# Fitting a minibinder to 2-hydroxychromene-2-carboxylate isomerase

How can a small helical protein cover a surface that mixes greasy side chains with charged groups and exposed backbone? Burying hydrocarbon is generally favorable, but burying a polar group without a partner is costly. This site on 2-hydroxychromene-2-carboxylate isomerase from Alphaproteobacteria poses that problem across both helices and loops. All structures and outcomes here are computational predictions, and none comes from an assay.

Target sequence: MTDAAPLSLDLYWSFRSPYSYIAAQRLLELRERYAFTVDVRIVRPLAVRSPHFFEERDPRWIHYVLIDVAREAERLGLPISAPSPDPIVQDLATLKIAADQPRIAYLNRLGVLAAEAGDGLAYIAAASRRIWGGTSAGFNTPWTDDGALDDAARTAGLDADWLNAESDAQSDRIESQIIENEANQDAAGHWGVPLMVFEGEPFFGQDRVDALLWRMEQRGLQAL

Starting binder, 64 residues: MYSFIEEFILSLIRQVLRKLTGDDDDVDEDEVEKKLKPFKNFFDDDDNEENEELLRALAALVAF

The predicted pose of the binder on its target:
Amino acid sequence: MTDAAPLSLDLYWSFRSPYSYIAAQRLLELRERYAFTVDVRIVRPLAVRSPHFFEERDPRWIHYVLIDVAREAERLGLPISAPSPDPIVQDLATLKIAADQPRIAYLNRLGVLAAEAGDGLAYIAAASRRIWGGTSAGFNTPWTDDGALDDAARTAGLDADWLNAESDAQSDRIESQIIENEANQDAAGHWGVPLMVFEGEPFFGQDRVDALLWRMEQRGLQAL
Amino acid sequence: MYSFIEEFILSLIRQVLRKLTGDDDDVDEDEVEKKLKPFKNFFDDDDNEENEELLRALAALVAF
């Protein structure tokens, strides 16, 4: 009998993606039942990286996404409401994306450092639930209020004050890491989030978690 | 009275309306209801330019 290294998964993930939010919840639940690890790779929202992508989409596709996101959250027992505020700065009348993106940059710095210093999956699952759960989860204040993400830091095993200060202090290095994550995502073969990459095989979308689990079982996934 | 899907869409509509007005005032619920109606009758209102602009703004809030 040969012991193998623990199974591991790269997760390319964005704070501004509702499907990423759902995937983080699903993967967190699975990690409680199966022996694998998740390496969180924060990337910028598609709206920031590729601002014209959504301008070119068929309205019927857009309508379907709104239904599907809500349906999947309901099916999985997850709260969901519009983030307040939006993690990105965008003029909703013109759809122009601002050059300066302080809110998503702030979230991304926290997520990258939490993935390095603590339990990255636990952090993004808790933080995205605060952001996307919103009023549906009983949160009646903006996620930008002081202390709103402290529980996410604690869940990741981190001191919230340290995480805030250190993520700011390391902002240039963290931005370089995000650019590298985006390049690695491209190399893995898919531009969208969430992207789960297992042994080089990409699984795009929260609706591919079952297929990912099936593949991990073929590679010796152990129940806990 | 709203389904789970409708509640989510309403939360997005309220967010868009707050941003377009720039006000801290409570969102006008009659205007919210008016904006929800095309989602219930989307295929009946295919040529409504106002519906497409709203859909693009909503998509911008949920981009992935």
């Amino acid at each position: 009998m040969t012991d193998a290294a623990p199974l591991s998964l790269d997760l390319y993930w964005s704070f501004r993606s509702p499907y990423s939010y759902i995937a983080a919840q699903r993967l967190l639940e699975l990690r409680e039942r199966y022996a694998f690890t998740v390496d969180v790779r924060i990337v910028r929202p598609l709206a920031v990286r590729s601002p014209h992508f959504f301008e070119e989409r068929d309205p019927r596709w857009i309508h379907y996404v709104l239904i599907d996101v809500a349906r999947e959250a309901e099916r999985l027992g997850l709260p969901i409401s519009a983030p307040s505020p939006d993690p990105i700065v965008q003029d909703l009348a013109t759809l122009k994306i601002a050059a300066d993106q302080p809110r998503i940059a702030y979230l991304n710095r926290l997520g990258v450092l939490a993935a390095e210093a603590g339990d990255g999956l636990a952090y993004i699952a808790a933080a995205s639930r605060r952001i996307w759960g919103g009023t549906s989860a009983g949160f009646n204040t903006p996620w930008t209020d002081d202390g709103a993400l402290d529980d996410a830091a604690r869940t990741a095993g981190l001191d919230a004050d340290w995480l805030n200060a250190e993520s700011d202090a390391q902002s240039d290095r963290i931005e370089s890491q995000i650019i590298e994550n985006e390049a690695n995502q491209d190399a893995a073969g898919h531009w969208g989030v969430p992207l789960m990459v297992f042994e080089g095989e990409p699984f795009f979308g929260q609706d591919r978690v079952d297929a990912l689990l099936w593949r991990m079982e073929q590679r010796g996934l152990q129940a806990l | 009275m709203y389904s789970f899907i409708e509640e989510f869409i309403l939360s997005l509509i309220r967010q868009v309306l707050r941003k377009l007005t720039g006000d801290d005032d409570d969102v006008d619920e009659d205007e919210v209801e008016k904006k929800l109606k095309p989602f219930k009758n989307f295929f009946d209102d295919d040529d409504n330019e106002e519906n497409e602009e709203l859909l693009r703004a909503l998509a911008a809030l949920v981009a992935f």

Each variant is compared with its parent, the best design up to that point.

## Contacts with the target's helical face

Q: What is the predicted effect of V62F, in the binder's third helix, on binding?

A: Neutral, so the parent stays. Valine rests against target P18, L66 and W132. Phenylalanine keeps those neighbors and adds target V65, while binder L61 gains a backbone hydrogen bond to target R16. The pocket apparently has room for a ring without rewarding it.

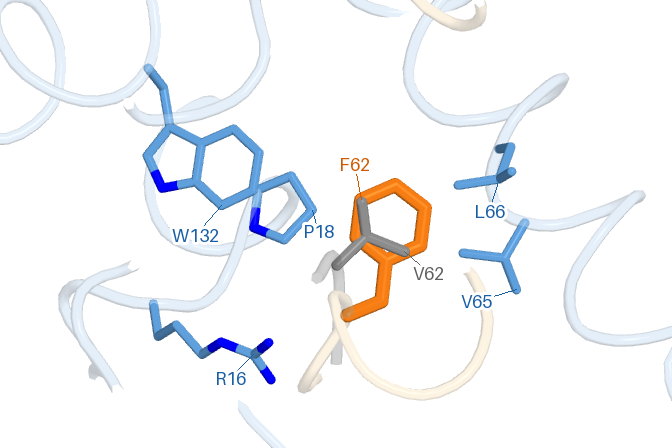
V62F near target P18, V65, L66 and W132, with the old side chain gray, the new one orange and target residues blue. Only one of the repeated predictions is pictured each time, with dashes for its possible hydrogen bonds; the text goes by what most predictions agree on, which may be fewer bonds.

Q: Does F8L, in the first helix, strengthen the binder's modelled hold?

A: No, it becomes far weaker, and the swap is dropped. Phenylalanine lies among target V69, A70, I80, S81 and W132, whereas the leucine variant cannot be placed reliably. Both side chains are hydrophobic, so the ring's size and flat shape probably matter.

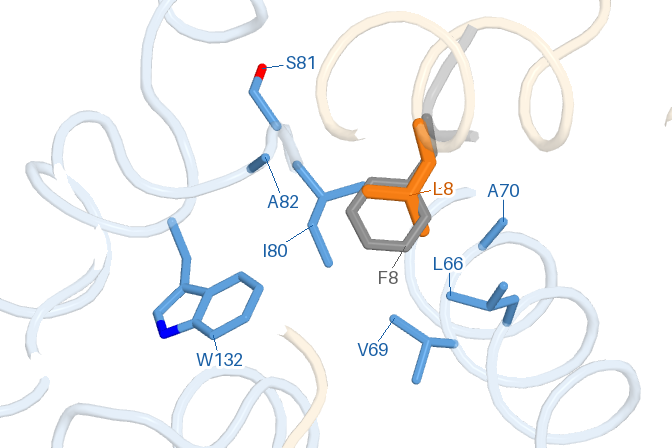
F8L with target V69, A70, I80, S81 and W132.

Q: Would F42Y, in a binder loop, be worth keeping for predicted binding?

A: Not especially; it barely changes, and the parent stays. The ring trades target P59 and H63 for I67, and binder I5 reaches target R71. The new contacts may simply offset the old.

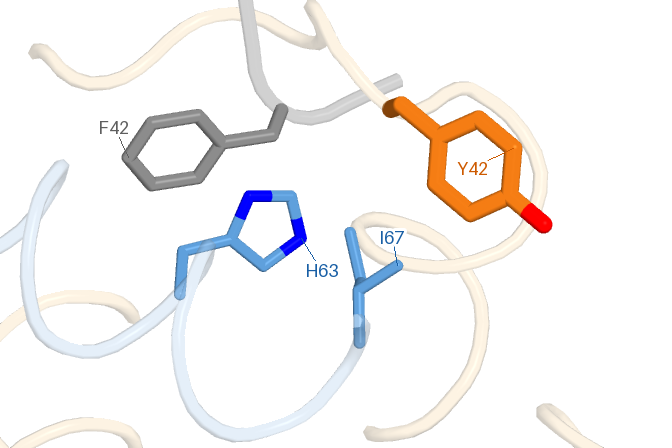
F42Y near target H63 and I67, with the old binder laid onto the new pose.

Q: How do F8W, L12Q and A60L together affect computed binding?

A: Very negatively, and all are discarded. No dependable pose emerges. In the parent, F8 fills its hydrophobic patch, L12 meets target A82, and the backbone of A60 hydrogen-bonds to target R16. Crowding or a buried amide could be responsible, but no swap is isolated.

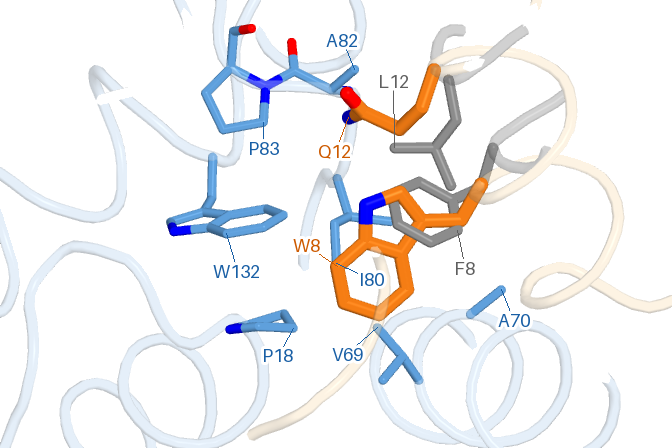
F8W and L12Q near target V69, I80, A82 and W132, with the variant laid onto the earlier design's pose.

## Along the first helix

Q: Does K19N strengthen predicted binding?

A: Yes, greatly, and this variant becomes the parent. Lysine touches target L92 but brings its positive charge near target R103. Asparagine keeps the L92 contact and hydrogen-bonds to the backbone of target Q90 and L92. Binder R56 and A60 also gain hydrogen bonds, to target E55 and Q90 respectively. The likely benefit is twofold: repulsion disappears, and a short amide pairs with exposed backbone.

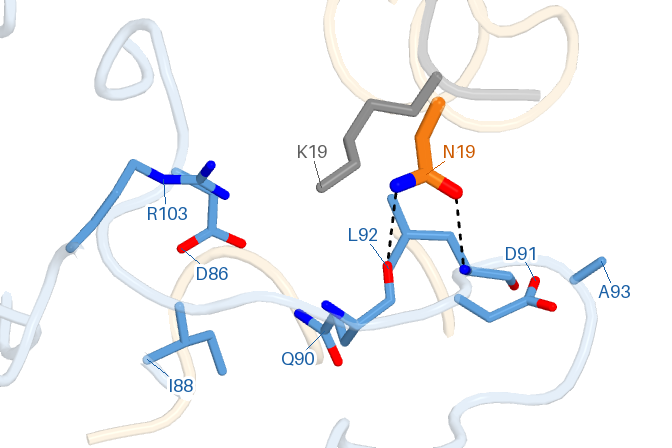
K19N with target Q90, L92 and R103.

Q: If F4Y were adopted, would modelled binding benefit?

A: No, it declines, so phenylalanine stays. Tyrosine keeps target A73 and E74 and hydrogen-bonds to the backbone of target L78, but gives up A70 and I80. Elsewhere, binder F8 gains target W132, while binder N19 loses its bond to target Q90 and binder F39 loses contacts too. The new bond seems not to repay the lost packing.

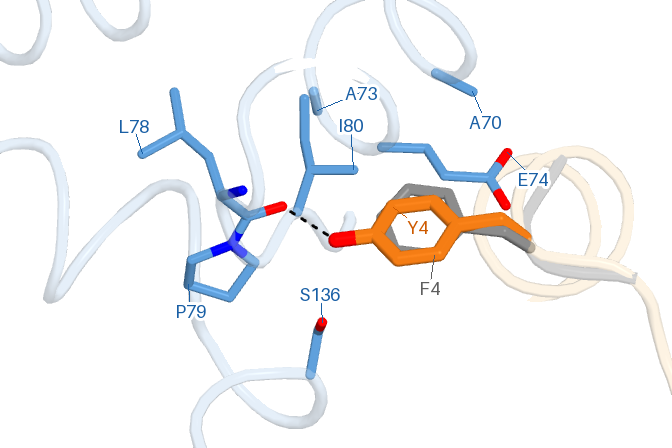
F4Y with target A70, A73, E74, L78 and I80.

Q: What is the predicted effect of V16N?

A: Strongly negative, and the parent stands. Valine leans on target L92, which asparagine only grazes. Binder Q15 and N19 also lose their hydrogen bonds to the target's backbone, although binder R56 gains one. Valine's nonpolar contact may hold this stretch where its polar neighbors can reach their partners.

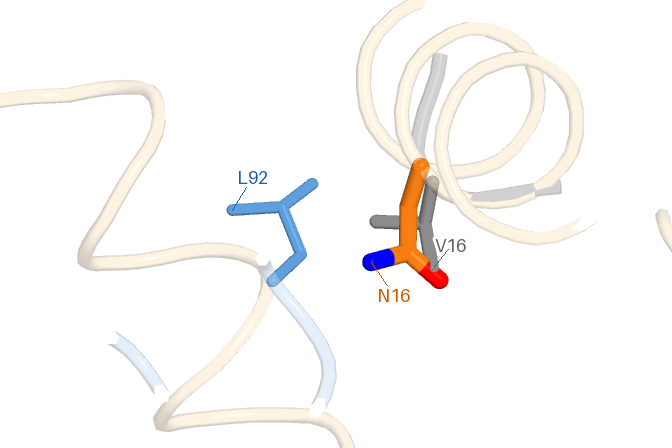
V16N beside target L92.

## The third helix and the chain ends

Q: Does L55W tighten the binder's computed hold?

A: No, it weakens it, and the swap is dropped. Leucine fits against target P59, I62 and H63, while tryptophan shifts to H63 and L66. Binder F64 gains target P18, but binder F42 and F43 lose target P59 and R60 respectively. The bulky ring probably displaces the neighboring binder loop.

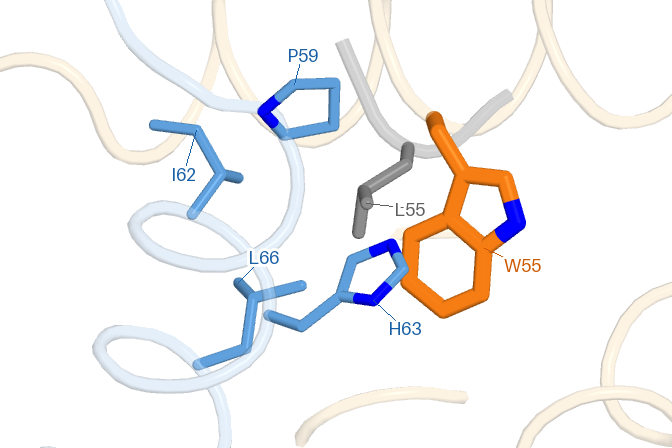
L55W with target P59, I62, H63 and L66.

Q: Would F4A, N19I and F64Q together be worth keeping for predicted binding?

A: No, it falls steeply, and the parent stays. Of the contacts at position 4, alanine retains only target E74. Isoleucine still touches target L92 but cannot form asparagine's side-chain hydrogen bonds. Glutamine gives up the aromatic target residues Y19, F54 and W61, while gaining backbone bonds to target A47 and V193. Any of these losses could contribute.

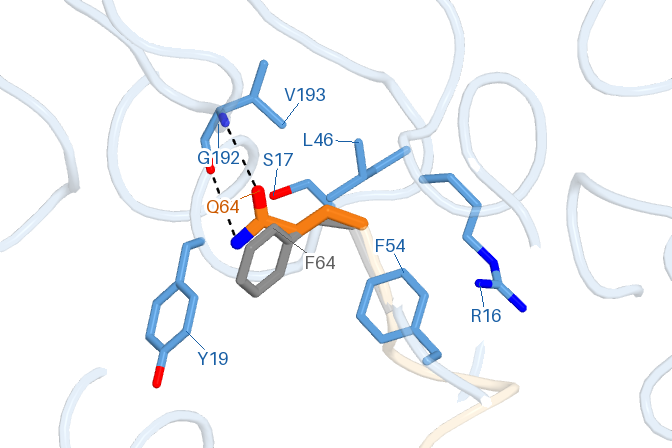
F64Q with target S17, Y19, L46, F54 and V193.

Q: What is the modelled effect of A59G on binding?

A: Positive, making this variant the parent. Alanine contacts target I62, whereas glycine only brushes target I62 and L66. Binder V62 also loses target P18 and W132. The contacts do not explain the improvement, especially since glycine usually destabilizes a helix.

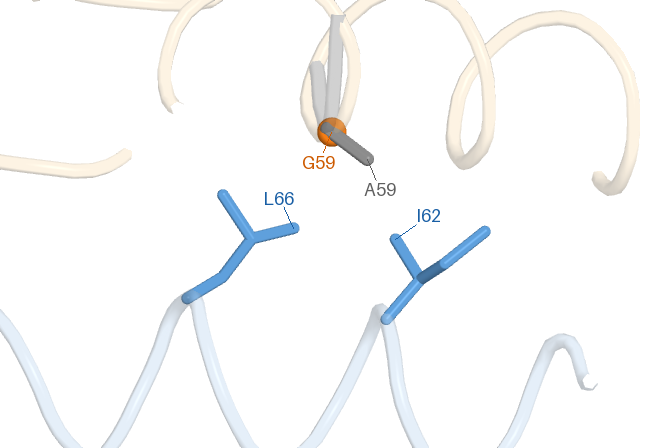
A59G near target I62 and L66.

Q: Do R56W, A57I and F64M together strengthen predicted binding?

A: No, it becomes far weaker, and none is kept. Tryptophan spreads over target E55, R57, P59 and I62 but lacks arginine's hydrogen bond to the R57 backbone. Isoleucine presses more closely on target L92. Methionine trades target P18 and Y19 for V193 and a backbone bond to L46. Meanwhile, binder V16 loses target L92 and binder N19 loses its hydrogen bonds. Added bulk may unseat the first helix, though no single swap can be blamed.

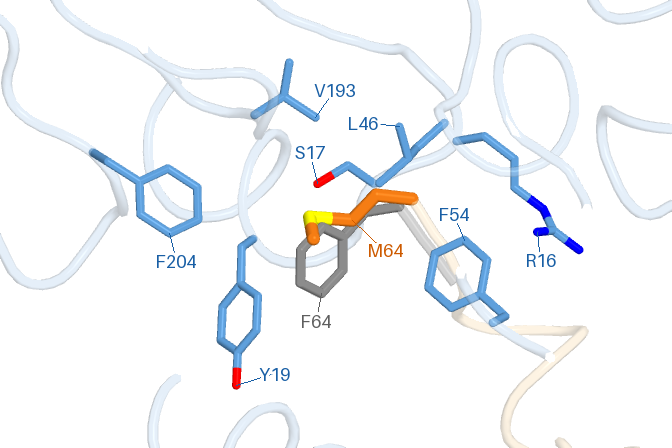
F64M with target S17, Y19, L46 and V193.

Q: Would M1S, at the binder's N-terminus, be worth adopting for computed binding?

A: Not especially; it stays about level, and methionine remains. Neither residue makes lasting contact with the target, which probably explains the indifference.

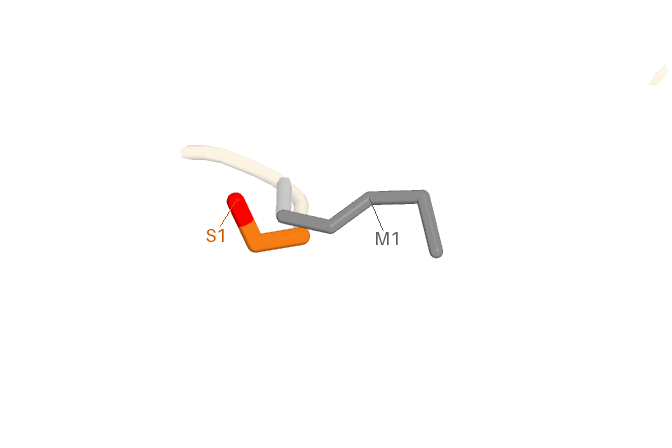
M1S, with no target residue close enough to be drawn.

## Helices and loops across the interface

Q: What is the predicted effect of combining F8I, V16P and F43Y?

A: Strongly negative, so the parent stands. The model finds no trustworthy placement for this variant. In the parent, F8 covers the patch around target V69 and I80, V16 meets target L92, and F43 meets target R60 and H63. Losing the ring at 8 and putting proline inside a helix are both plausible causes, but they cannot be separated here.

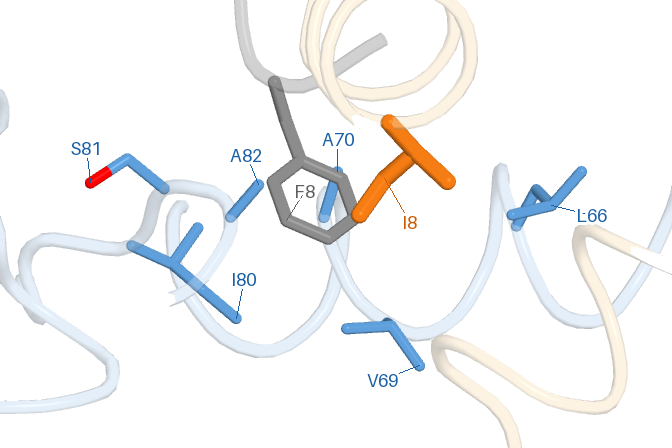
F8I near target V69, A70, I80 and S81, with the variant laid onto the earlier design's pose.

Q: Do L55I, A63L and F64N together strengthen modelled binding?

A: Yes, and all three pass into the new parent. Isoleucine keeps leucine's contacts with target P59, I62 and H63. Leucine at 63 retains target F54 and the backbone bond to target R16, and adds W61, I62 and V65. Asparagine gives up the ring's contacts with target P18 and Y19, but hydrogen-bonds to target S14 and the S17 backbone, while its own backbone pairs with target L46 and A47. A greasy side chain followed by a short polar one seems to suit this pocket, though the credit belongs to the set.

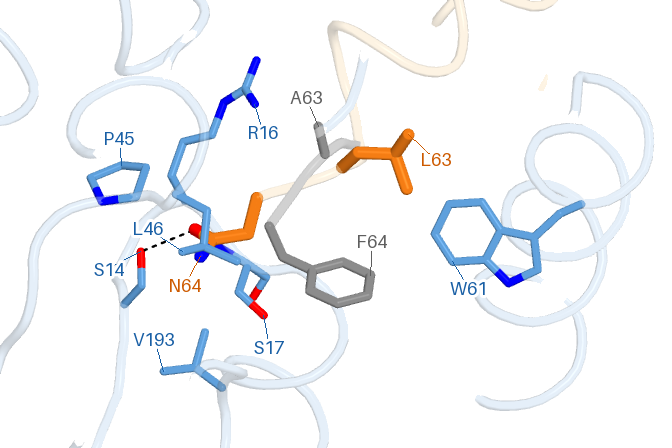
F64N and A63L with target S14, R16, S17, L46 and W61.

Q: Would F42Y be worth keeping for predicted binding in this parent?

A: Not especially; it barely moves, so phenylalanine stays. Both rings lie against target P59, R60 and H63. As before, the hydroxyl appears to be tolerated without adding anything.

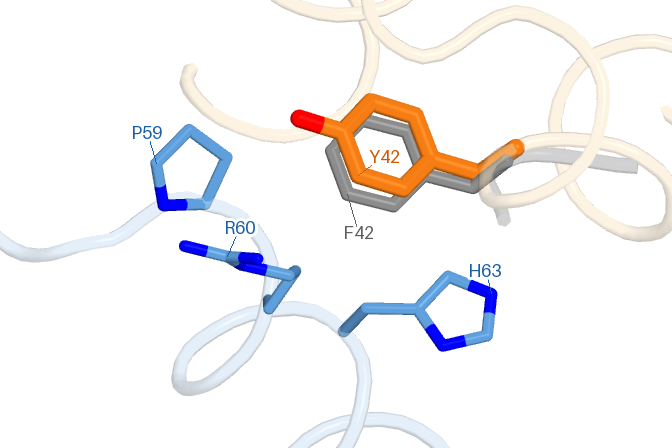
F42Y with target P59, R60 and H63.

Q: What is the computed effect of E52D, in the third helix?

A: Negative, and glutamate stays. Both acids touch target P59, so the local contact offers no explanation. Some new contacts appear nearby, but binder Q15 loses target S84, binder V16 loses target L92, and binder N19 loses its bond to target Q90. The shorter side chain may shift how the whole binder sits.

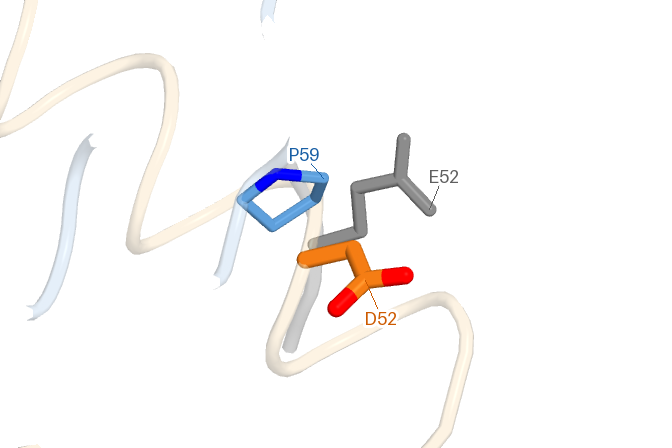
E52D beside target P59.

## What this target wants

The best design carries K19N, L55I, A59G, A63L and F64N. It is predicted to bind far better than the start, with a confidently modelled interface.

Final sequence: MYSFIEEFILSLIRQVLRNLTGDDDDVDEDEVEKKLKPFKNFFDDDDNEENEELIRALGALVLN

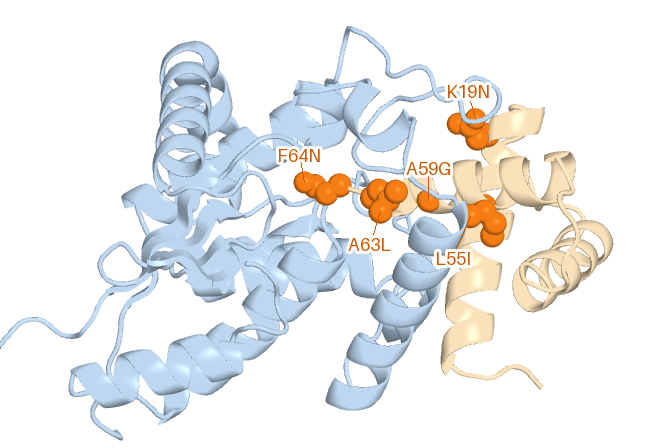
The whole final complex, with the target pale blue, the binder pale orange and side chains that differ from the start as orange spheres.

The predictions favor phenylalanine at binder positions 4 and 8, against the patch around target A70 and I80. By target L92, they favor nonpolar valine at binder position 16 and a neutral amide at 19 that can bond to the target's backbone.

Around target P59, I62 and H63, they favor a medium aliphatic side chain at binder position 55, glutamate over aspartate at 52 and, for unclear reasons, glycine at 59. The binder's tail does well with leucine at 63 and asparagine at 64, although these are tested only together with L55I. Binder positions 1, 42 and 62 tolerate the swaps tried without predicted gain.

On the binder, the predictions argue against replacing the ring at 8, adding a hydroxyl at 4, making 16 polar, crowding 55 with tryptophan, or placing positive charge near target R103. Several variants with weaker predicted binding gain local contacts while losing the hydrogen bonds of binder N19, so each swap is best judged across the whole interface.